The binder covered a largely nonpolar face of Acinetobacter pyocin activator protein PrtN, made up of a helix, the loop following it and the edges of nearby strands. Charged side chains bordered the patch. The binder was a 94-residue minibinder with three helices.

Target sequence: MNSVRSKASQMMPSAIDIGLMLAMQYKRAIVPLALIIEDYMPHLSLKTANQRASKCDLPFPCFKIDGERSEYFVHLTEIATWLESLQKTSKQNWENIRC

Starting binder sequence: SVSEKQLRRLYISGDRIAEAILEAYFENPGSKEGAKKYKKILKLNAEALKEAKKLRKKVKKSDKRNRFELDSMREILDIIEKSLKKIIAKIEAQ

The predicted pose of the binder on its target:
Amino acid sequence: MNSVRSKASQMMPSAIDIGLMLAMQYKRAIVPLALIIEDYMPHLSLKTANQRASKCDLPFPCFKIDGERSEYFVHLTEIATWLESLQKTSKQNWENIRC
Amino acid sequence: SVSEKQLRRLYISGDRIAEAILEAYFENPGSKEGAKKYKKILKLNAEALKEAKKLRKKVKKSDKRNRFELDSMREILDIIEKSLKKIIAKIEAQ
Repeated sequence: MNSVRSKASQMMPSAIDIGLMLAMQYKRAIVPLALIIEDYMPHLSLKTANQRASKCDLPFPCFKIDGERSEYFVHLTEIATWLESLQKTSKQNWENIRC
Repeated sequence: SVSEKQLRRLYISGDRIAEAILEAYFENPGSKEGAKKYKKILKLNAEALKEAKKLRKKVKKSDKRNRFELDSMREILDIIEKSLKKIIAKIEAQ
């Protein structure tokens, strides 16, 4: 049975902006990096994602709330900006992918 | 201070708002009937926003986690408010 998080990601971008989609999907403005990786970057292990976050090598800023041993978080507006950019790029890559 | 139960109730309110938006979007995406539903949701969102702000005032300065969580909830409710107003305005301009 699909969750609100799953259904929100199925909304048409042309009718609802990506920021609203993310707001309904996560219901938090500050989201654990692990959830972003699971949903939007599943090709990365969380270990690799954390390493990149510590080196500022992800397409969005990451931060920790409770000190250096806590998990990374990402602000939704940064994810929205990234996804908007990626949406344009992935459409071009889709048309350019060799089968 | 702020209890985990109070935070959970606020999260449940956010879930219900999201569910209502999805229902309105997929049932009546561009109609004036949809706009009425969005206006009702906007009122629910305003009540959740008021509660988030109330709880935020109760958080102790030393409670860094709850400060960030409530600020996060307020920001998400602000995003929803702005988007719903934009959708309503677009429908009413038709």

At the start, the binder's first helix lay against target Met11 and Met24, while its third ran from target Ile65 past Ile30 and Ala23 to Leu20. Each round added substitutions to the template, the best design up to that point. All structures and effects described here were computed, the effects being judged at the modelled interface, and none was measured.

## Round 1: E19V and Y25T

Introducing E19V and Y25T lowered predicted binding, and the variant could not be placed on the target reliably. In the template's first helix, Glu19 rested on target Val4, while Tyr25 lay against target Met11 and Ile16 and hydrogen-bonded to the Met12 backbone. Threonine may have been too short to replace that ring, though either substitution could have been responsible.

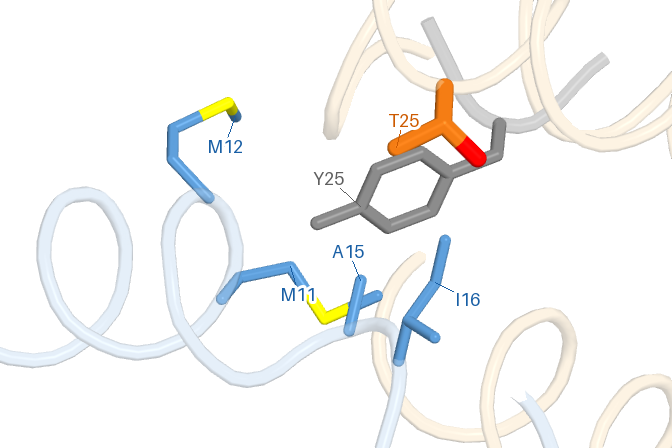
Y25T near target Met11, Met12 and Ile16, with the old side chain gray, the new one orange and target residues blue. Dashes in these pictures mark polar contacts in a single prediction; the description keeps to bonds found in a majority of the models.

## Round 2: I76F and S83G

After I76F and S83G, both in the third helix, predicted binding was better than the template's. Phe76 kept the isoleucine's contacts with target Ala23, Lys27 and Arg28 and also reached Ala29. Gly83 only grazed target Leu20, where serine had rested, and binder Ile79 settled onto target Ala23. A broader ring and less bulk further along may have seated the helix more closely. Both substitutions were carried forward.

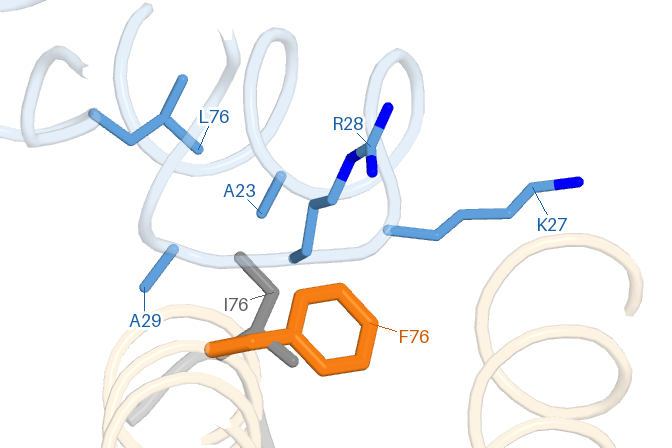
I76F beside target Ala23, Lys27, Arg28 and Ala29.

## Round 3: L44V and K86H

The L44V and K86H variant was predicted to bind no differently. Position 44, in the second helix, stayed off the interface. His86 gave up the lysine's salt bridge to target Asp17, and binder Phe76 slipped off target Ala29. The salt bridge therefore seemed dispensable here. The template was unchanged.

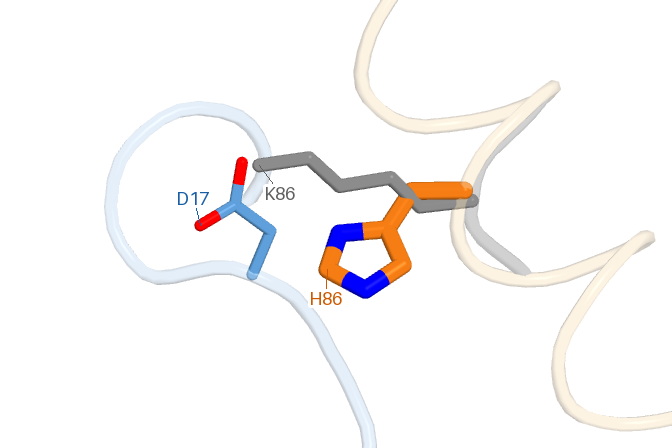
K86H beside target Asp17.

## Round 4: K39R and S72D

Introducing K39R and S72D raised predicted binding, and this variant became the template. Position 39, in the second helix, had no lasting target contact either way. Asp72, like serine, hydrogen-bonded to the backbone of target Ala29 and Ile30, although packing against Ile30 and the Phe76 contact with Ala29 were lost. The contacts alone did not explain the gain, but a carboxylate is a strong acceptor for backbone NH groups and may have suited this spot next to target Arg28.

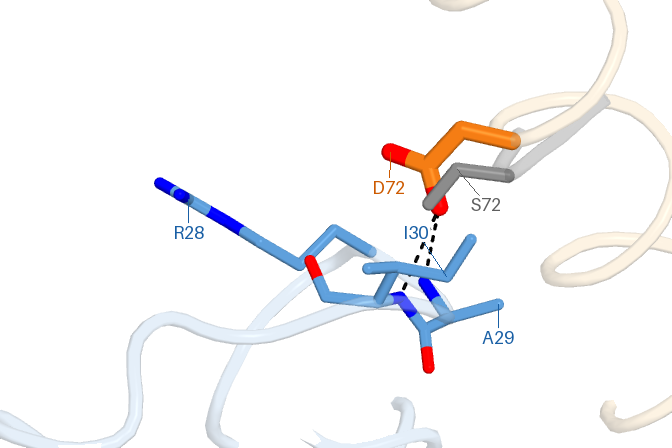
S72D beside target Arg28, Ala29 and Ile30.

## Round 5: I79T and G83H

With I79T and G83H, modelled binding was worse than the template's. Ile79 had covered target Gly19 and Ala23, which the smaller, polar threonine hardly reached. His83 hydrogen-bonded to target Asp17 and leaned on Leu20, but the binder shifted. Its Phe68 gained target Phe73, while its Ile80 and Ile87 left target Ala23 and Ile16. The new contacts apparently did not repay the lost nonpolar packing.

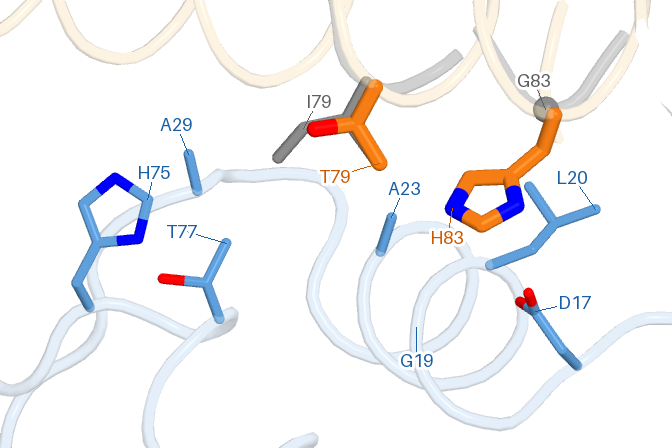
I79T and G83H near target Asp17, Gly19, Leu20 and Ala23.

## Round 6: A18N and K90T

For the A18N and K90T variant, predicted binding was about the same. Asn18, in the first helix, kept alanine's contact with target Met24 and added a hydrogen bond to its backbone. Thr90 lost the lysine's faint touch on target Ser14 and Ala15. An exposed hydrogen bond often gains little because it replaces one with water. Neither substitution was kept.

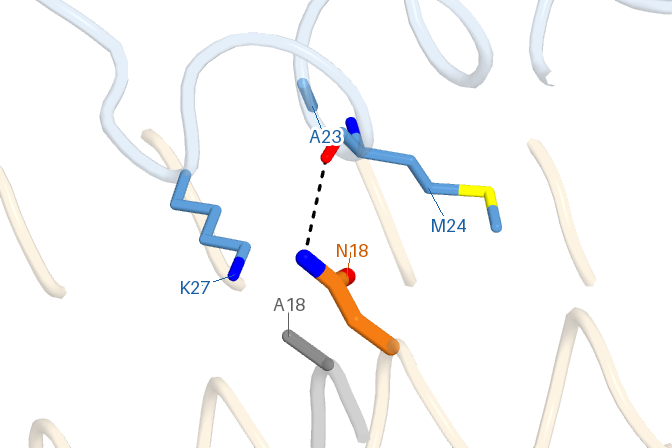
A18N beside target Ala23, Met24 and Lys27.

## Round 7: E75M and I80M

Introducing E75M and I80M left predicted binding intact, and the template stood. Met75 traded glutamate's hydrogen bond to target His75 for packing against that residue and Ile30. Met80 held target Leu20 but lost Ala23, and binder Leu22 came off target Met24. These gains and losses may have cancelled.

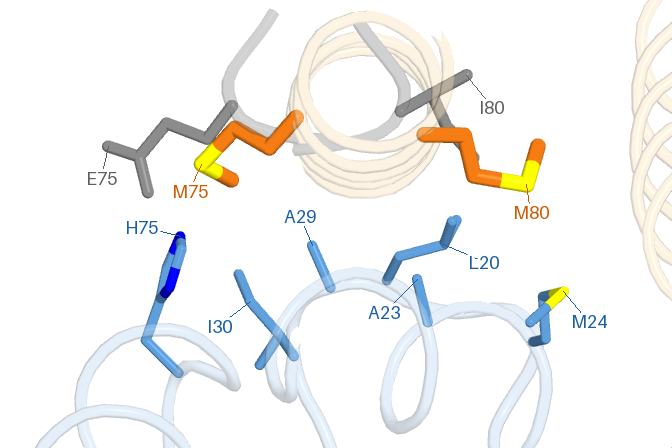
E75M and I80M near target Leu20, Ala23, Ile30 and His75.

## Round 8: D72S and I80M

Predicted binding after D72S and I80M was far worse than the template's. Ser72 still hydrogen-bonded to the backbone of target Ala29 and Ile30, even adding a main-chain bond to Ala29, and Met80 again lost target Ala23. Since I80M had been tolerated in round 7, albeit with another partner, the loss of aspartate was the likelier cause. Its charge may have mattered more than simply having hydrogen bonds there.

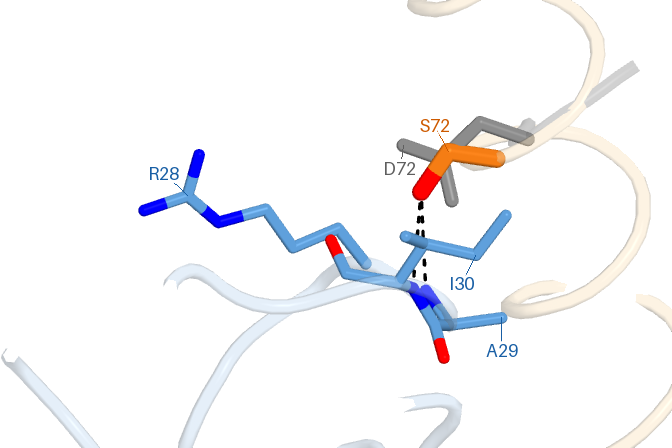
D72S beside target Arg28, Ala29 and Ile30.

## Round 9: Y25F and I79Q

The Y25F and I79Q variant bound worse in the prediction. Phe25 sat more firmly on target Ile16 than tyrosine had, and binder Glu75 picked up target Ala29. Gln79, however, only skimmed target Leu20, Ala23 and Thr77, and binder Ile80 lost Ala23. A polar amide was probably a poor cover for the nonpolar patch at target Gly19 and Ala23.

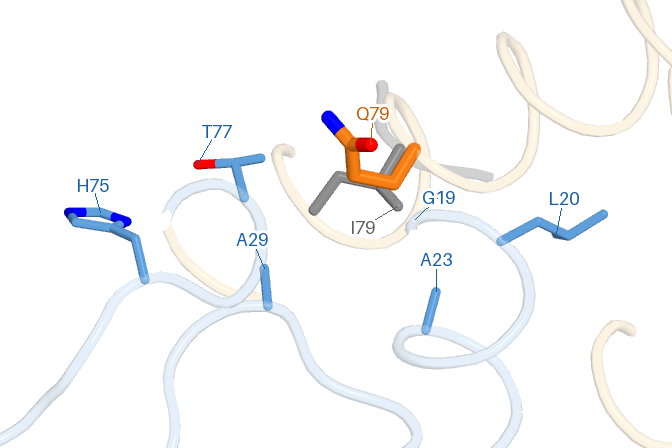
I79Q near target Gly19, Leu20, Ala23 and Thr77.

## Round 10: L22I and G83I

Introducing L22I and G83I reduced predicted binding. Ile22 met target Met24 as leucine had. Ile83 pressed onto target Gly19 and Leu20, while binder Ile79 moved from Gly19 and Ala23 to target Leu76, and binder Ile80 also left Ala23. Bulk at 83 seemed to displace the neighbouring side chains, although a cost from L22I could not be excluded.

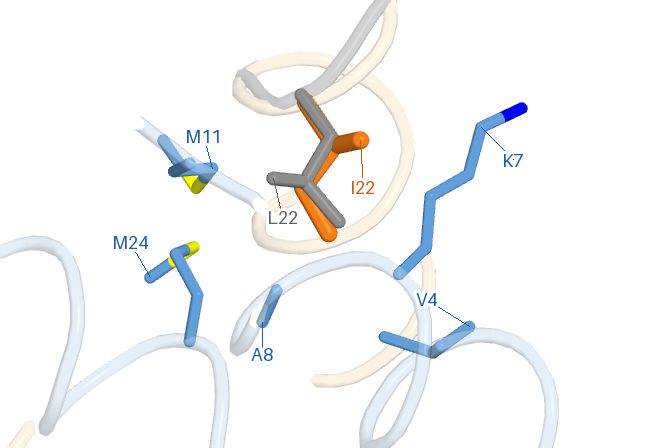
L22I near target Met11 and Met24, with the old binder laid onto the new pose.

## Round 11: A18K, I80M, K86R and K90P

After A18K, I80M, K86R and K90P, computed binding fell below the template's. Lys18 kept target Met24 but brought its positive charge close to target Lys27. Met80 exchanged target Ala23 for Met24, and Arg86 preserved the salt bridge to target Asp17. Pro90 lay clear of the target, but proline tends to disrupt helices. Charge repulsion and helix strain were both plausible causes.

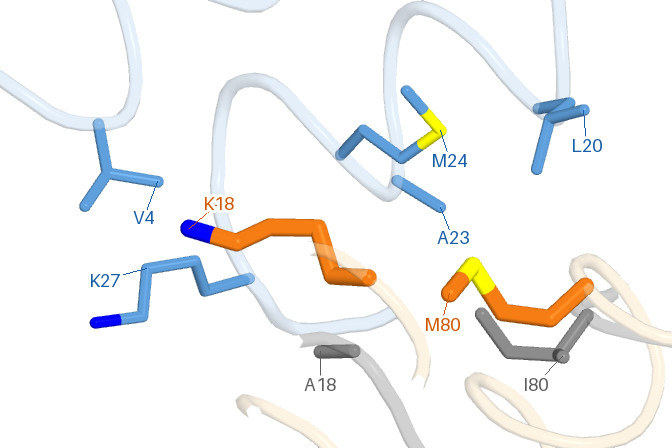
I80M and A18K near target Leu20, Ala23, Met24 and Lys27.

## Round 12: I79Q and K86M

For the I79Q and K86M variant, the modelled interface bound worse. Gln79 again made only glancing contacts around target Gly19 and Ala23, and binder Ile80 again lost Ala23. Met86 lay against target Asp17 without a salt bridge. As losing that bridge had been tolerated in round 3, the glutamine was the stronger suspect.

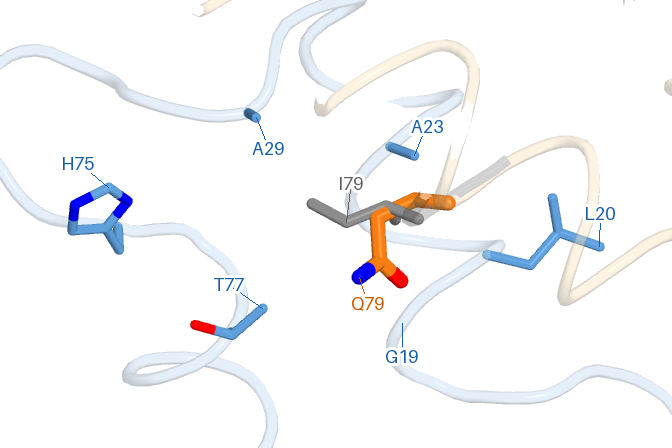
I79Q beside target Gly19, Leu20, Ala23 and Thr77.

## Round 13: A18T and K90Q

Introducing A18T and K90Q left predicted binding essentially unchanged. Thr18 rested on target Met24 as alanine had, and Gln90 brushed target Pro13 and Ser14 instead of Ser14 and Ala15. As in round 6, modest uncharged replacements were tolerated at these positions, and the template was retained.

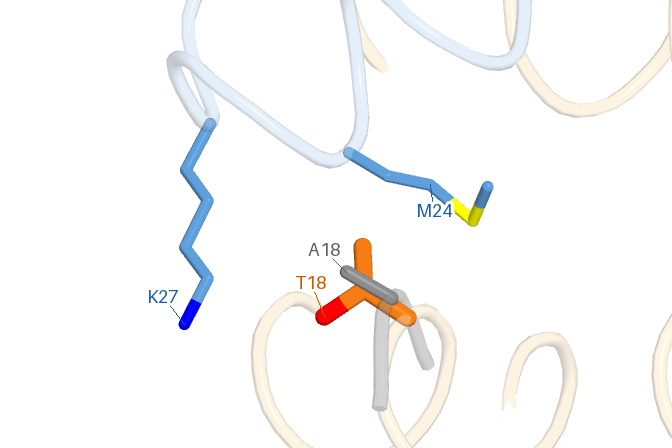
A18T beside target Met24 and Lys27.

## Round 14: F68P, F76T, I80G and K86D

With F68P, F76T, I80G and K86D, predicted binding was far worse than the template's, and no dependable binding arrangement emerged. The substitutions removed the side chains covering target Ile30 and Ile65 (Phe68), Ala23, Lys27 and Arg28 (Phe76), and Leu20 and Ala23 (Ile80). They also put an acid where lysine had paired with target Asp17, and proline and glycine may have weakened the third helix. No single cause could be separated.

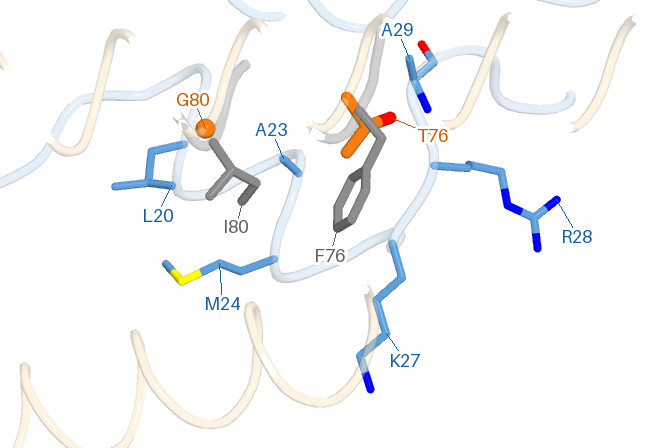
F76T and I80G near target Leu20, Ala23, Lys27 and Arg28, with the variant laid onto the earlier design's pose.

## Round 15: A18V, D72M, I79V and I80V

The A18V, D72M, I79V and I80V variant was predicted to bind far worse. Val18 added target Lys27 to its Met24 contact. Met72 lay against target Ile30 and His75 but lost aspartate's hydrogen bonds to the backbone. Val79 and Val80 kept target Gly19 and Leu20 respectively, but neither reached Ala23. Losing the carboxylate and uncovering Ala23 probably both contributed.

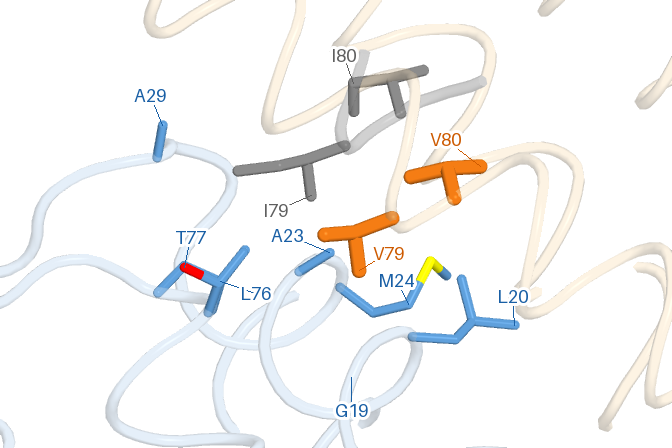
I79V and I80V near target Gly19, Leu20 and Ala23.

## Round 16: R65D and I87L

Introducing R65D and I87L improved predicted binding, and both joined the template. Binder position 65, in the third helix, stayed away from the target. Leu87 only grazed target Ala15 and Ile16, whereas isoleucine had sat against Ile16 and Leu20. Meanwhile, binder Glu75 gained target Ala29 and binder Ile79 gained target Thr77. The helix may have settled differently, but the substituted residues' own contacts did not account for the result.

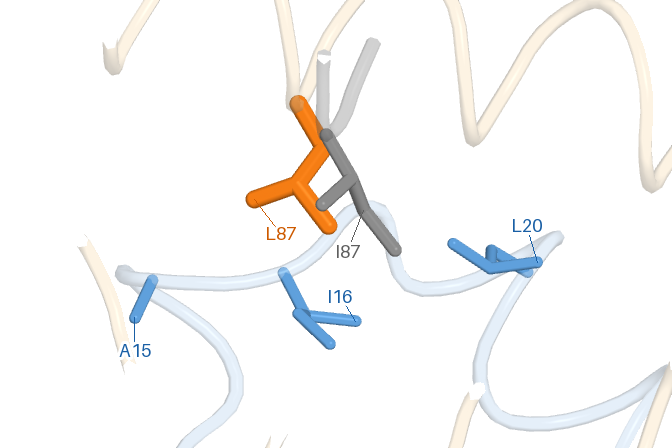
I87L beside target Ala15, Ile16 and Leu20.

## Round 17: Y25E and G83S

Modelled binding after Y25E and G83S was weaker than the template's. Glu25 still met target Ile16, placing a charged residue against a nonpolar one. Ser83 hydrogen-bonded to target Asp17 and rested on Leu20, and binder Leu87 gained target Ala15. However, binder Glu75 lost target Ala29 and binder Ile79 lost target Gly19. As in rounds 5 and 10, a side chain at 83 accompanied poorer packing at 79.

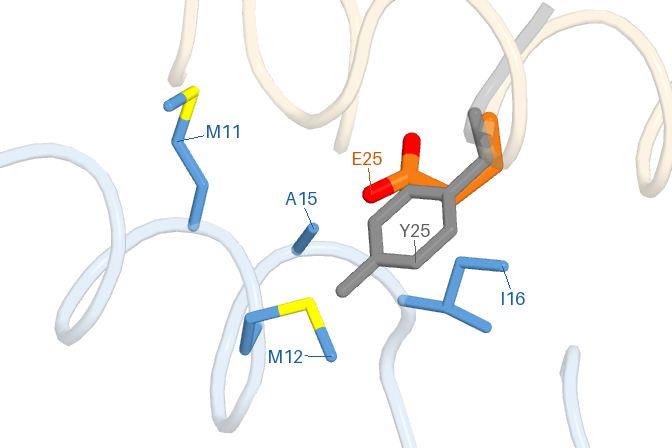
Y25E near target Met11, Met12, Ala15 and Ile16.

## Round 18: F26E, P29A, K60P and K86H

For the F26E, P29A, K60P and K86H variant, the interface was predicted to bind better, and all were kept. Glu26 gave up phenylalanine's contact with target Lys7, and binder loop positions 29 and 60 remained off the interface. The binder shifted, its Tyr25 leaving target Ile16 and its Ile80 leaving Ala23. His86 hydrogen-bonded to target Ser14 and Asp17 and lay against Ile16, while binder Lys90 took over the salt bridge to Asp17. K86H had brought no gain in round 3, so any benefit from it probably depended on the other changes.

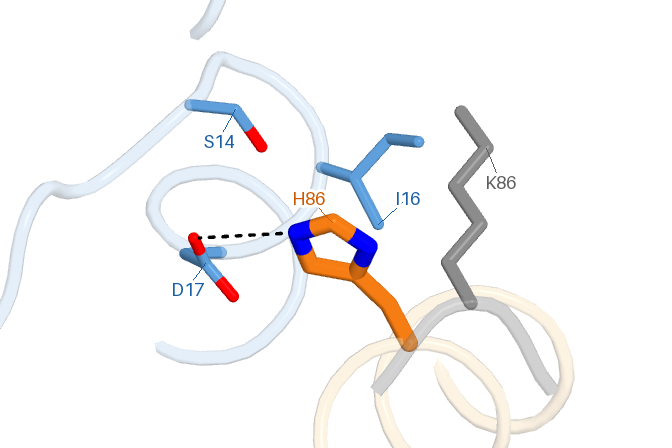
K86H beside target Ser14, Ile16 and Asp17.

## What the predictions favored

The round 18 design was the best overall, with a confidently modelled interface and far better predicted binding than the start. It carried F26E, P29A, K39R, K60P, R65D, S72D, I76F, S83G, K86H and I87L.

Final binder sequence: SVSEKQLRRLYISGDRIAEAILEAYEENAGSKEGAKKYRKILKLNAEALKEAKKLRKKVPKSDKDNRFELDDMREFLDIIEKGLKHLIAKIEAQ

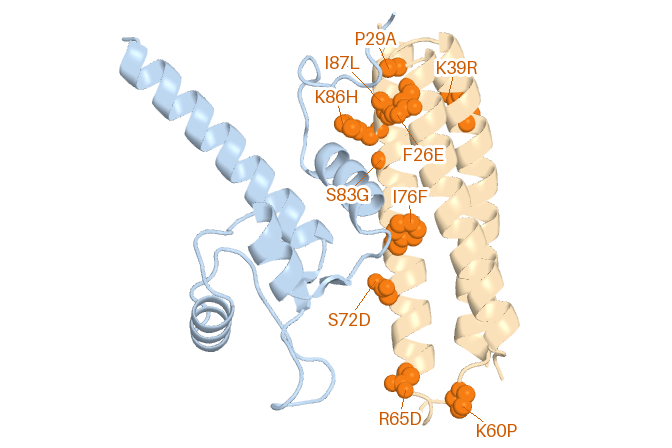
The final complex, with the target pale blue, the binder pale orange and side chains that differ from the start as orange spheres.

Substitutions always came in groups, so the preferences at individual positions were inferences. The predictions favored an interface carried by the binder's third helix, with aromatic Phe68 over target Ile30 and Ile65, and Asp72 bonded to the backbone of target Ala29 and Ile30. Further along, they favored Phe76 across target Ala23, Lys27 and Arg28, and nonpolar Ile79 over target Gly19 and Ala23, with glycine at 83 leaving room. His86 and Lys90 supplied a hydrogen-bonding ring and a positive charge for target Asp17. On the first helix, nonpolar Ala18, Ile21 and Leu22 surrounded target Met24.

The predictions disfavored designs that replaced Asp72, made position 79 polar or shorter, added a side chain at 83, put lysine near target Lys27, or placed proline in the third helix. Added hydrogen bonds did not appear to make up for poorer nonpolar packing around target Gly19 and Ala23.